Engineer: How does a small protein grip a site that is mostly an exposed strand, with backbone groups to satisfy and a mix of polar and nonpolar side chains? The target is the quinol monooxygenase YgiN from Rhodovulum, and the binder is a 72-residue minibinder.

Target: MGVILSGYFKVPPAHLEDIRAALPRHIRLSRGEPGCLCFDITEDPDQPGLFNVYEEFTDAEALRAHRRRCDASAWAEVSHGIQRHYTVTGLAP

Starting binder: DEELIERLRRAGFELRVGRPRRSPDGAYVFALGARPPSSSSPQWVKHIIEADDREVFREAVRELYEELLREQ

Backbone model:
Amino acid sequence: MGVILSGYFKVPPAHLEDIRAALPRHIRLSRGEPGCLCFDITEDPDQPGLFNVYEEFTDAEALRAHRRRCDASAWAEVSHGIQRHYTVTGLAP
Amino acid sequence: DEELIERLRRAGFELRVGRPRRSPDGAYVFALGARPPSSSSPQWVKHIIEADDREVFREAVRELYEELLREQ
């Protein structure tokens, strides 16, 4: 069984264009990670600035590796300060 | 929000409430492990809230608890 992260993040209007511009590369790089099984981020068509998230990884180490790569990437700079609401399944509590 | 936690426990949730913390970049982070009172013995679900603003963070945490109460 894999690890599933799902939910959404909210982007303030002042950062919205930067997020939109950076997102395609962030998705492409994430999908290329060895342990990434699915990585979808889509802006809600009715709520500008709200992005729905669905990510699936082979195991907890793959998710941790994903977070380390993101923290060291341009995505970390662009996504600084956004509000995140995630549910994770497939991990021990 | 101790009141909301007690309401969830009375409703049958098993909860593992994390201590709020600050990430290295200064965001507020909260994690909640929850097992709802379902008859199908559901697995533990981990909820994560992150926000840069303290008041946004507090409101998001409260909203999480309220949403869990509504969905049972």

Analyst: The starting design pairs its fourth strand with the target's: binder K46, I48 and E50 form backbone hydrogen bonds to target V88, Y86 and R84. All structures and binding changes here are a computational model's assessment of predicted interfaces, not measurements.

Engineer: Take I49→G + E50→Q + A60→K. I49 rests on target H85, E50 forms a salt bridge with target R84, and A60 grazes target Q83 and H85.

Analyst: It comes out behind the starting design in the prediction, with no reliable pose. Glycine may loosen the strand, and glutamine gives up the charge pair.

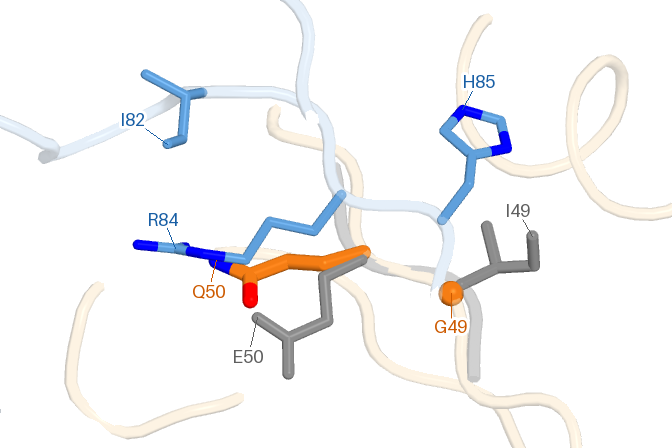
E50→Q and I49→G are overlaid on the earlier pose near target I82, R84 and H85, with old side chains gray, new ones orange and target residues blue. Dashes in these pictures mark polar contacts in a single prediction; the description keeps to bonds found in a majority of the models.

Engineer: What about D25→S + A27→I + K46→T? D25 lies against target H80, A27 has no steady contact, and K46 pairs with the backbone of target V88.

Analyst: Computed binding goes up, and this mutant becomes the current lead. I27 now covers H80 while S25 only brushes it, T46 keeps the backbone bond, and E50 gains a salt bridge to target R67. Nonpolar cover for the histidine and a strand-friendly threonine could both help.

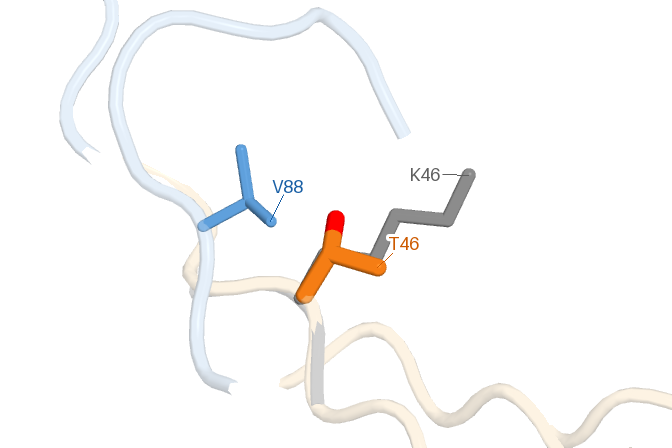
K46→T is shown beside target V88.

Engineer: On that lead, Q43→Y + T46→L + E50→Q? Q43 skims target T89 and G90, T46 bonds to target V88, and E50 bridges target R67 and R84.

Analyst: This mutant is less likely to bind, by the model. Y43 lies along target G90 through P93, and L46 touches V88 and L91. But both salt bridges vanish, binder R16 leaves target P93, and binder V45 leaves target T87. Those losses may outweigh the added packing.

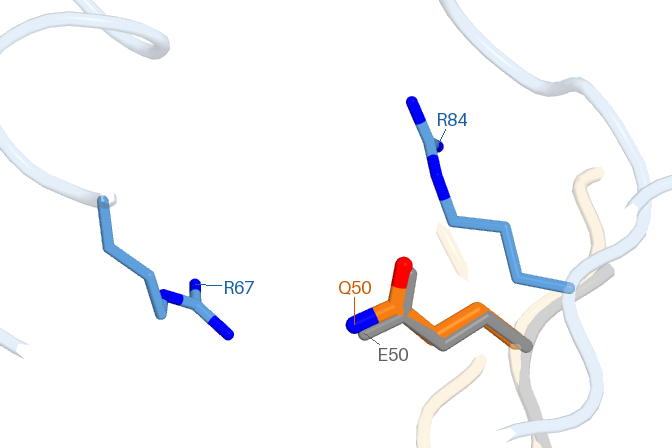
E50→Q is shown with target R67 and R84.

Engineer: And W44→Y + V45→S + T46→S? W44 sits on target P93, V45 on target T87 and T89, and T46 pairs with target V88.

Analyst: Computed binding drops sharply, and no convincing complex forms. Two serines replace branched residues that favor strands, so the binder's edge probably loses both shape and packing surface.

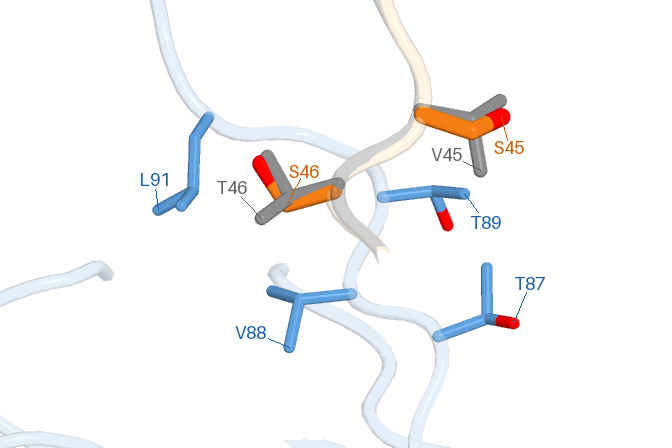
T46→S and V45→S are shown near target T87, V88, T89 and L91.

Engineer: How about R16→V + E50→D + A51→W? R16 touches target P93 and hydrogen-bonds to its backbone, E50 holds the two target arginines, and A51 grazes target I82 and Q83.

Analyst: It falls far behind in the prediction, without a dependable pose. Aspartate keeps the charge but may lack the reach, tryptophan may not fit, and valine's side chain cannot hydrogen-bond.

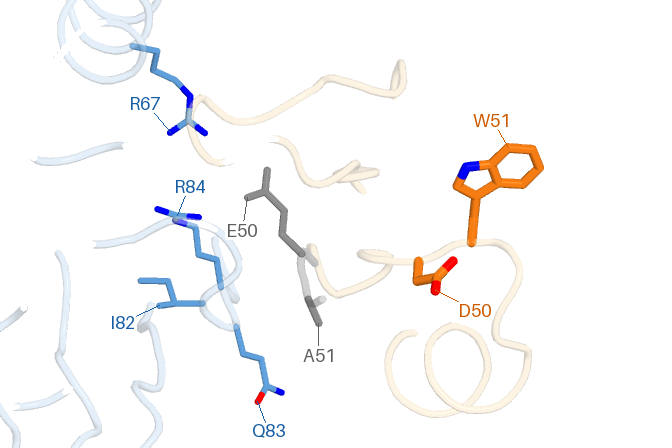
E50→D and A51→W are overlaid on the earlier pose by target R67, I82, Q83 and R84.

Engineer: Consider R16→L + A51→L + A60→S. R16 holds target P93, while the alanines lightly touch target Q83 and its neighbors.

Analyst: By the model, it is much less likely to bind, and its placement is uncertain. Crowding at 51 or the missing arginine could be responsible.

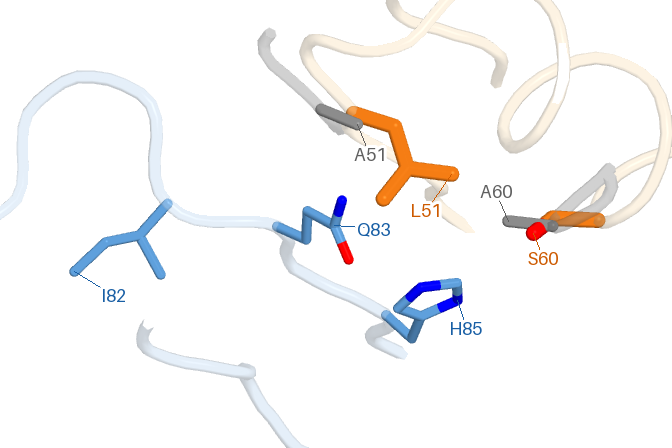
A51→L and A60→S are shown near target I82, Q83 and H85.

Engineer: What of R16→E + H47→L + I49→Y? The old residues contact target P93, T87 and H85, respectively.

Analyst: Computed binding goes down steeply, with no trustworthy pose. The charge at 16 reverses, and two neighbors on one face of the strand change shape, possibly spoiling their fit.

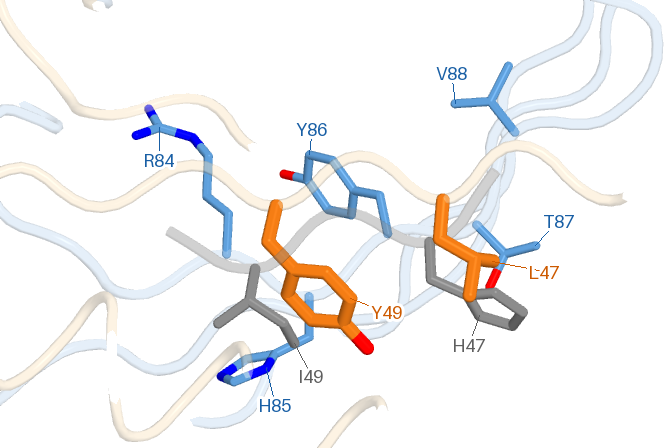
I49→Y and H47→L are shown opposite target R84 through V88.

Engineer: Then R16→N + E50→P + V56→A? R16 meets target P93, E50 binds target R84 through both backbone and side chain, and V56 rests on target Q83.

Analyst: The prediction puts it far behind and finds no settled pose. Proline has neither a backbone NH nor a charge, so it likely disrupts the pairing with R84.

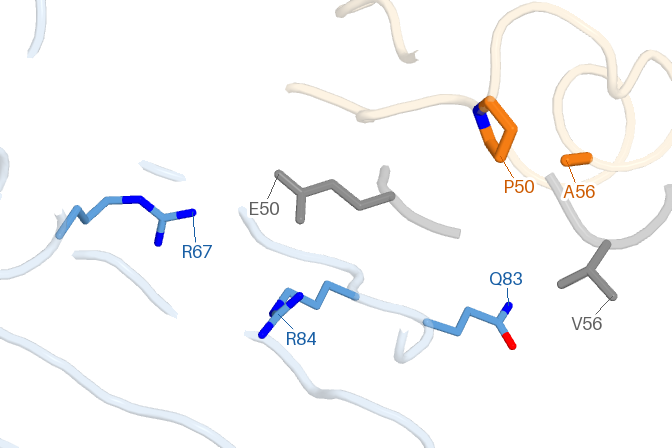
E50→P and V56→A are overlaid on the earlier pose near target R67, Q83 and R84.

Engineer: Take R16→S + Q43→F + V45→A. R16 is on target P93, Q43 brushes target T89 and G90, and V45 covers target T87 and T89.

Analyst: Computed binding goes down. F43 reaches target M1 and L91, and binder H47 gains a hydrogen bond to T87, but S16 has no steady contact and A45 only skims the strand. The new contacts apparently don't repay the lost ones.

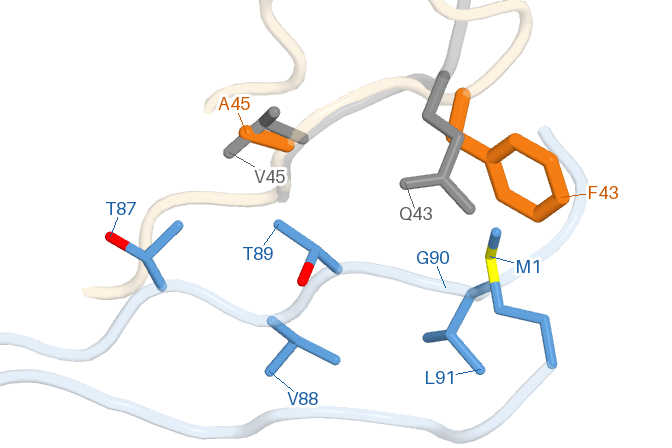
V45→A and Q43→F are shown with target M1 and T87 through L91.

Engineer: What happens with I27→T + I48→S + V56→L? I27 covers target H80, I48 pairs with the backbone of target Y86, and V56 touches target Q83.

Analyst: It is far less likely to bind, by the model, which cannot place it confidently. Serine can make the same backbone bonds, but may hold the strand less firmly than isoleucine. H80 would also lose some nonpolar cover.

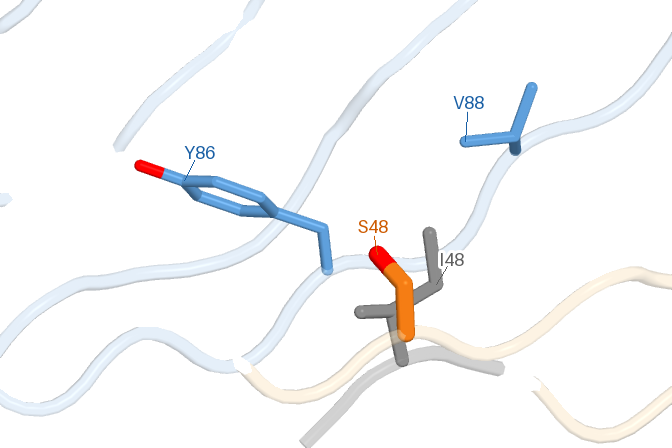
I48→S is shown near target Y86 and V88.

Engineer: And I48→E + E50→K + A60→Q? I48 bonds to target Y86, E50 to target R67 and R84, and A60 grazes target Q83 and H85.

Analyst: This one lands well behind in the prediction, lacking a credible pose. Lysine would face two positive arginines, so repulsion is a plausible contributor.

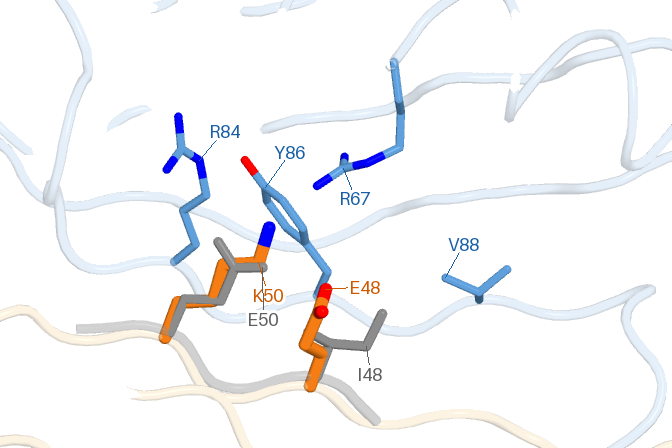
I48→E and E50→K are overlaid on the earlier pose by target R67, R84, Y86 and V88.

Engineer: How does S25→A + H47→Y + I48→V fare? S25 brushes target H80, H47 sits on target T87, and I48 pairs with target Y86.

Analyst: Computed binding declines. A25 still brushes H80 and V48 keeps the backbone bond, but Y47 only grazes Y86 and T87. The larger ring may sit less snugly than histidine.

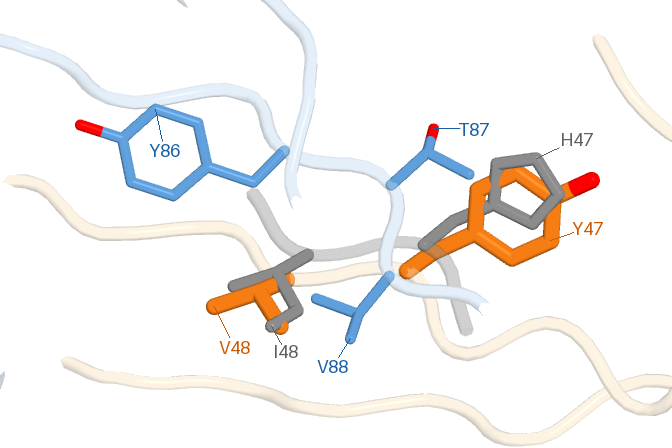
I48→V and H47→Y are shown with target Y86, T87 and V88.

Engineer: What about V45→H + E50→Y + A51→W? V45 lies on target T87 and T89, E50 bridges the target arginines, and A51 skims target I82 and Q83.

Analyst: The model makes it much less likely to bind and offers no firm pose. Three rings may crowd the paired strands, and the negative charge is gone.

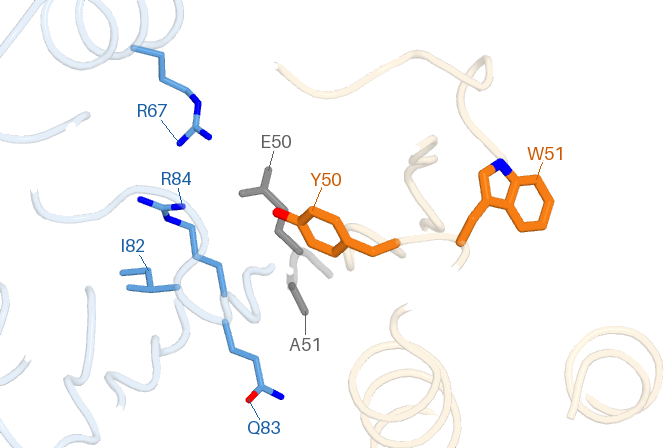
E50→Y and A51→W are overlaid on the earlier pose near target R67, I82, Q83 and R84.

Engineer: And H47→S + E50→Y + D52→H? H47 contacts target T87, E50 target R67 and R84, and D52 target G81.

Analyst: Computed binding falls a long way, and the pose is unresolved. Tyrosine cannot replace the salt bridges, and serine probably offers T87 too little surface.

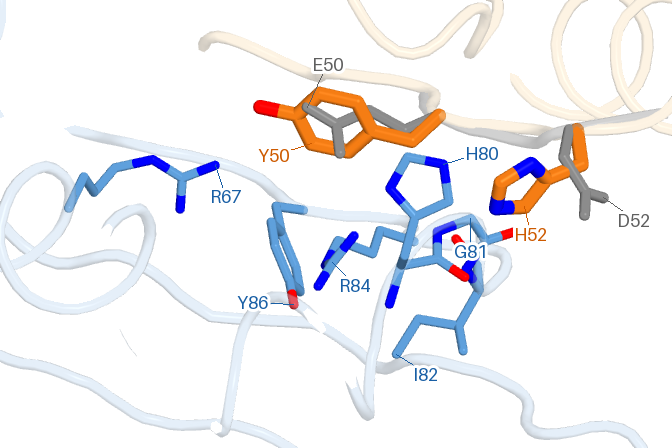
E50→Y and D52→H are overlaid on the earlier pose near target R67, H80, G81 and R84.

Engineer: Consider Q43→K + D52→E + A60→P. Q43 skims target T89 and G90, D52 rests on target G81, and A60 brushes target Q83 and H85.

Analyst: It comes out behind in the prediction. K43 finds no steady partner, E52 stays on G81, and P60 presses on H85, while binder I49 and V56 lose H85 and Q83. Proline may distort the binder's second helix and displace these neighbors.

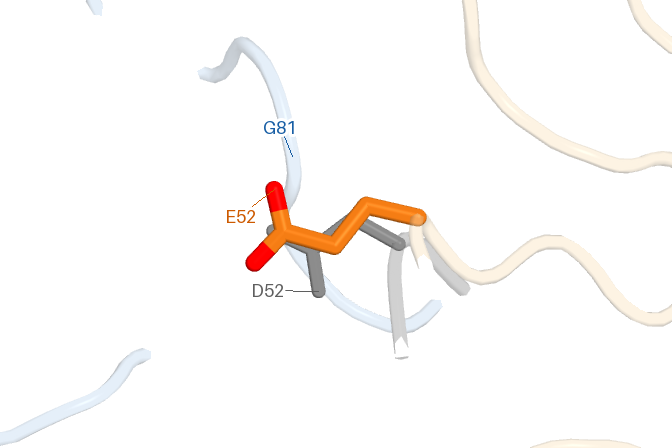
D52→E is shown beside target G81.

Engineer: What about T46→I + I49→L + D52→A? T46 pairs with the backbone of target V88, I49 sits on target H85, and D52 on target G81.

Analyst: Computed binding goes up substantially, making this the current lead. I46 keeps the backbone bond and adds packing against target L91 and P93, while L49 and A52 retain their partners. Binder R16 loses its hydrogen bond to P93, and E50 its bridge to target R67. Isoleucine plausibly helps by covering the target's nonpolar tail, though three swaps arrive together.

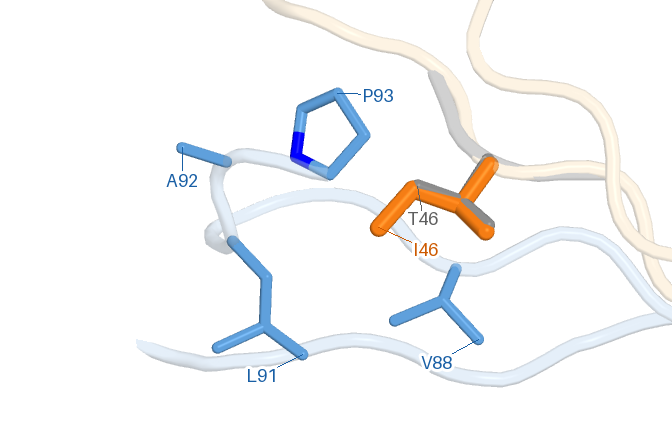
T46→I is shown with target V88, L91, A92 and P93.

Engineer: From there, I46→T + E50→Q + F57→L? I46 touches target V88, L91 and P93, E50 bridges target R84, and F57 has no steady target contact.

Analyst: The mutant is far less likely to bind, by the model. T46 keeps only the backbone bond, Q50 trades the salt bridge for a hydrogen bond, and L57 stays off the target. Both lost interactions could matter.

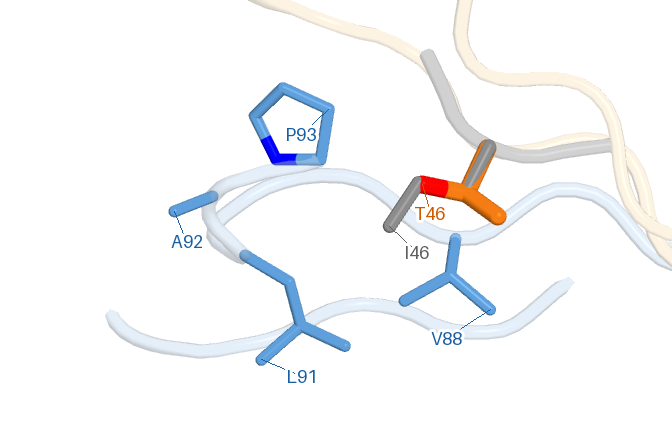
I46→T is shown near target V88, L91, A92 and P93.

Engineer: And Q43→Y + V45→L + I48→Y? Q43 grazes target T89 and G90, V45 covers target T87 and T89, and I48 bonds to target Y86.

Analyst: It trails far behind in the prediction. Y43 lies on target G90 through A92, Y48 adds packing on Y86, and binder H47 hydrogen-bonds to T87. However, L45 holds only T87, and binder I46 loses target L91 and P93. Y43 may be competing with I46 for the tail.

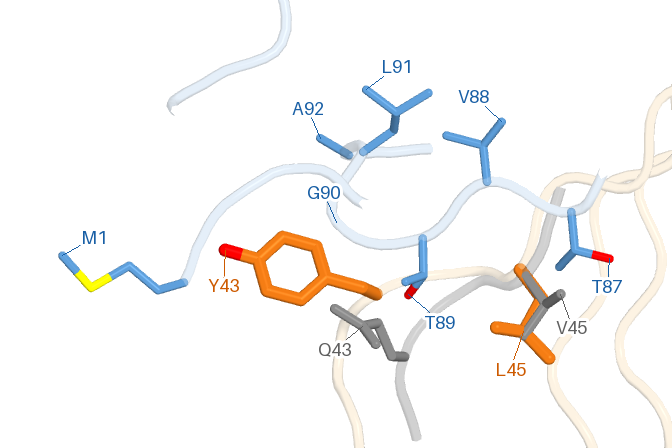
Q43→Y and V45→L are shown with target M1 and T87 through A92.

Engineer: What of I5→L + R10→A + I46→T? I5 and R10, in the first helix, make no steady target contact, while I46 pairs with target V88 and touches target L91 and P93.

Analyst: Computed binding goes down markedly. L5 and A10 remain off the target, and T46 keeps the backbone bond but loses L91 and P93. This is the strongest evidence for isoleucine at 46, although the helix swaps could affect the fold.

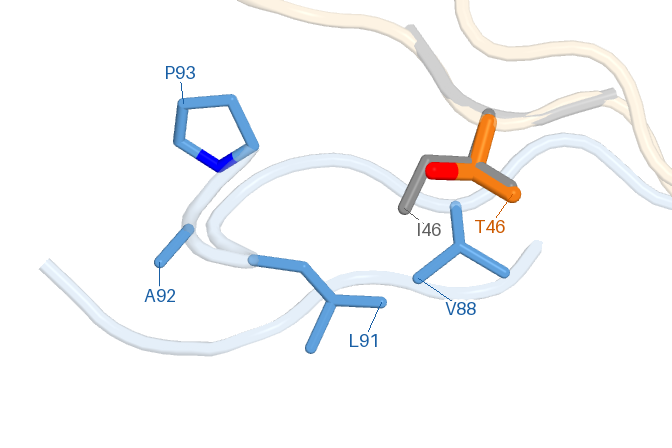
I46→T is shown facing target V88, L91, A92 and P93.

Engineer: Which design is best overall?

Analyst: The current lead, which differs from the start by D25→S + A27→I + K46→I + I49→L + D52→A. It comes out far ahead in the prediction, with a confidently modelled interface.

Final binder: DEELIERLRRAGFELRVGRPRRSPSGIYVFALGARPPSSSSPQWVIHILEAADREVFREAVRELYEELLREQ

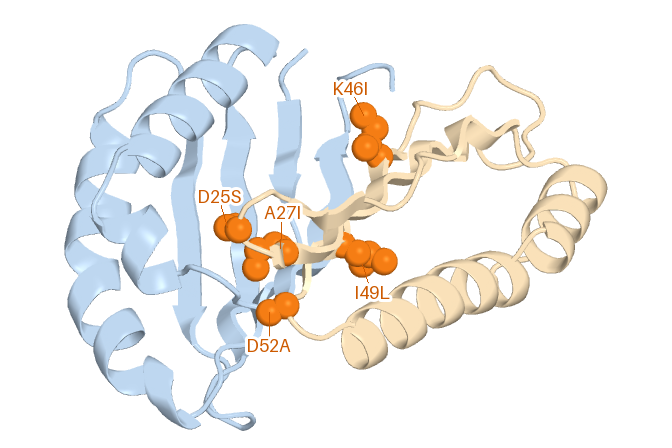
The whole final complex is shown with the target pale blue, the binder pale orange and the side chains that differ from the start as orange spheres.

Engineer: So what does this target want from a binder?

Analyst: The predictions favor an intact strand, with binder positions 46, 48 and 50 paired to the backbone of target V88, Y86 and R84. Isoleucine at 46 has the clearest support, covering target L91 and P93. Nonpolar bulk alone is no guarantee, since the mutant with leucine there comes out behind. Glutamate at 50 suits target R84, and every mutant replacing it trails, though always alongside other swaps.

Around these, the favored design has binder V45 on target T87 and T89, H47 on T87, and isoleucine at 48. Binder L49, I27, V56 and A52 give nonpolar cover to target H85, H80, Q83 and G81, respectively, while binder R16 and W44 meet target P93.

The predictions argue against glycine, proline or serine in the pairing strand, proline in the second helix, a positive charge facing the target's arginines, and bulk at 51. Rings at 43 add contacts, but appear only in mutants that give up others and score lower.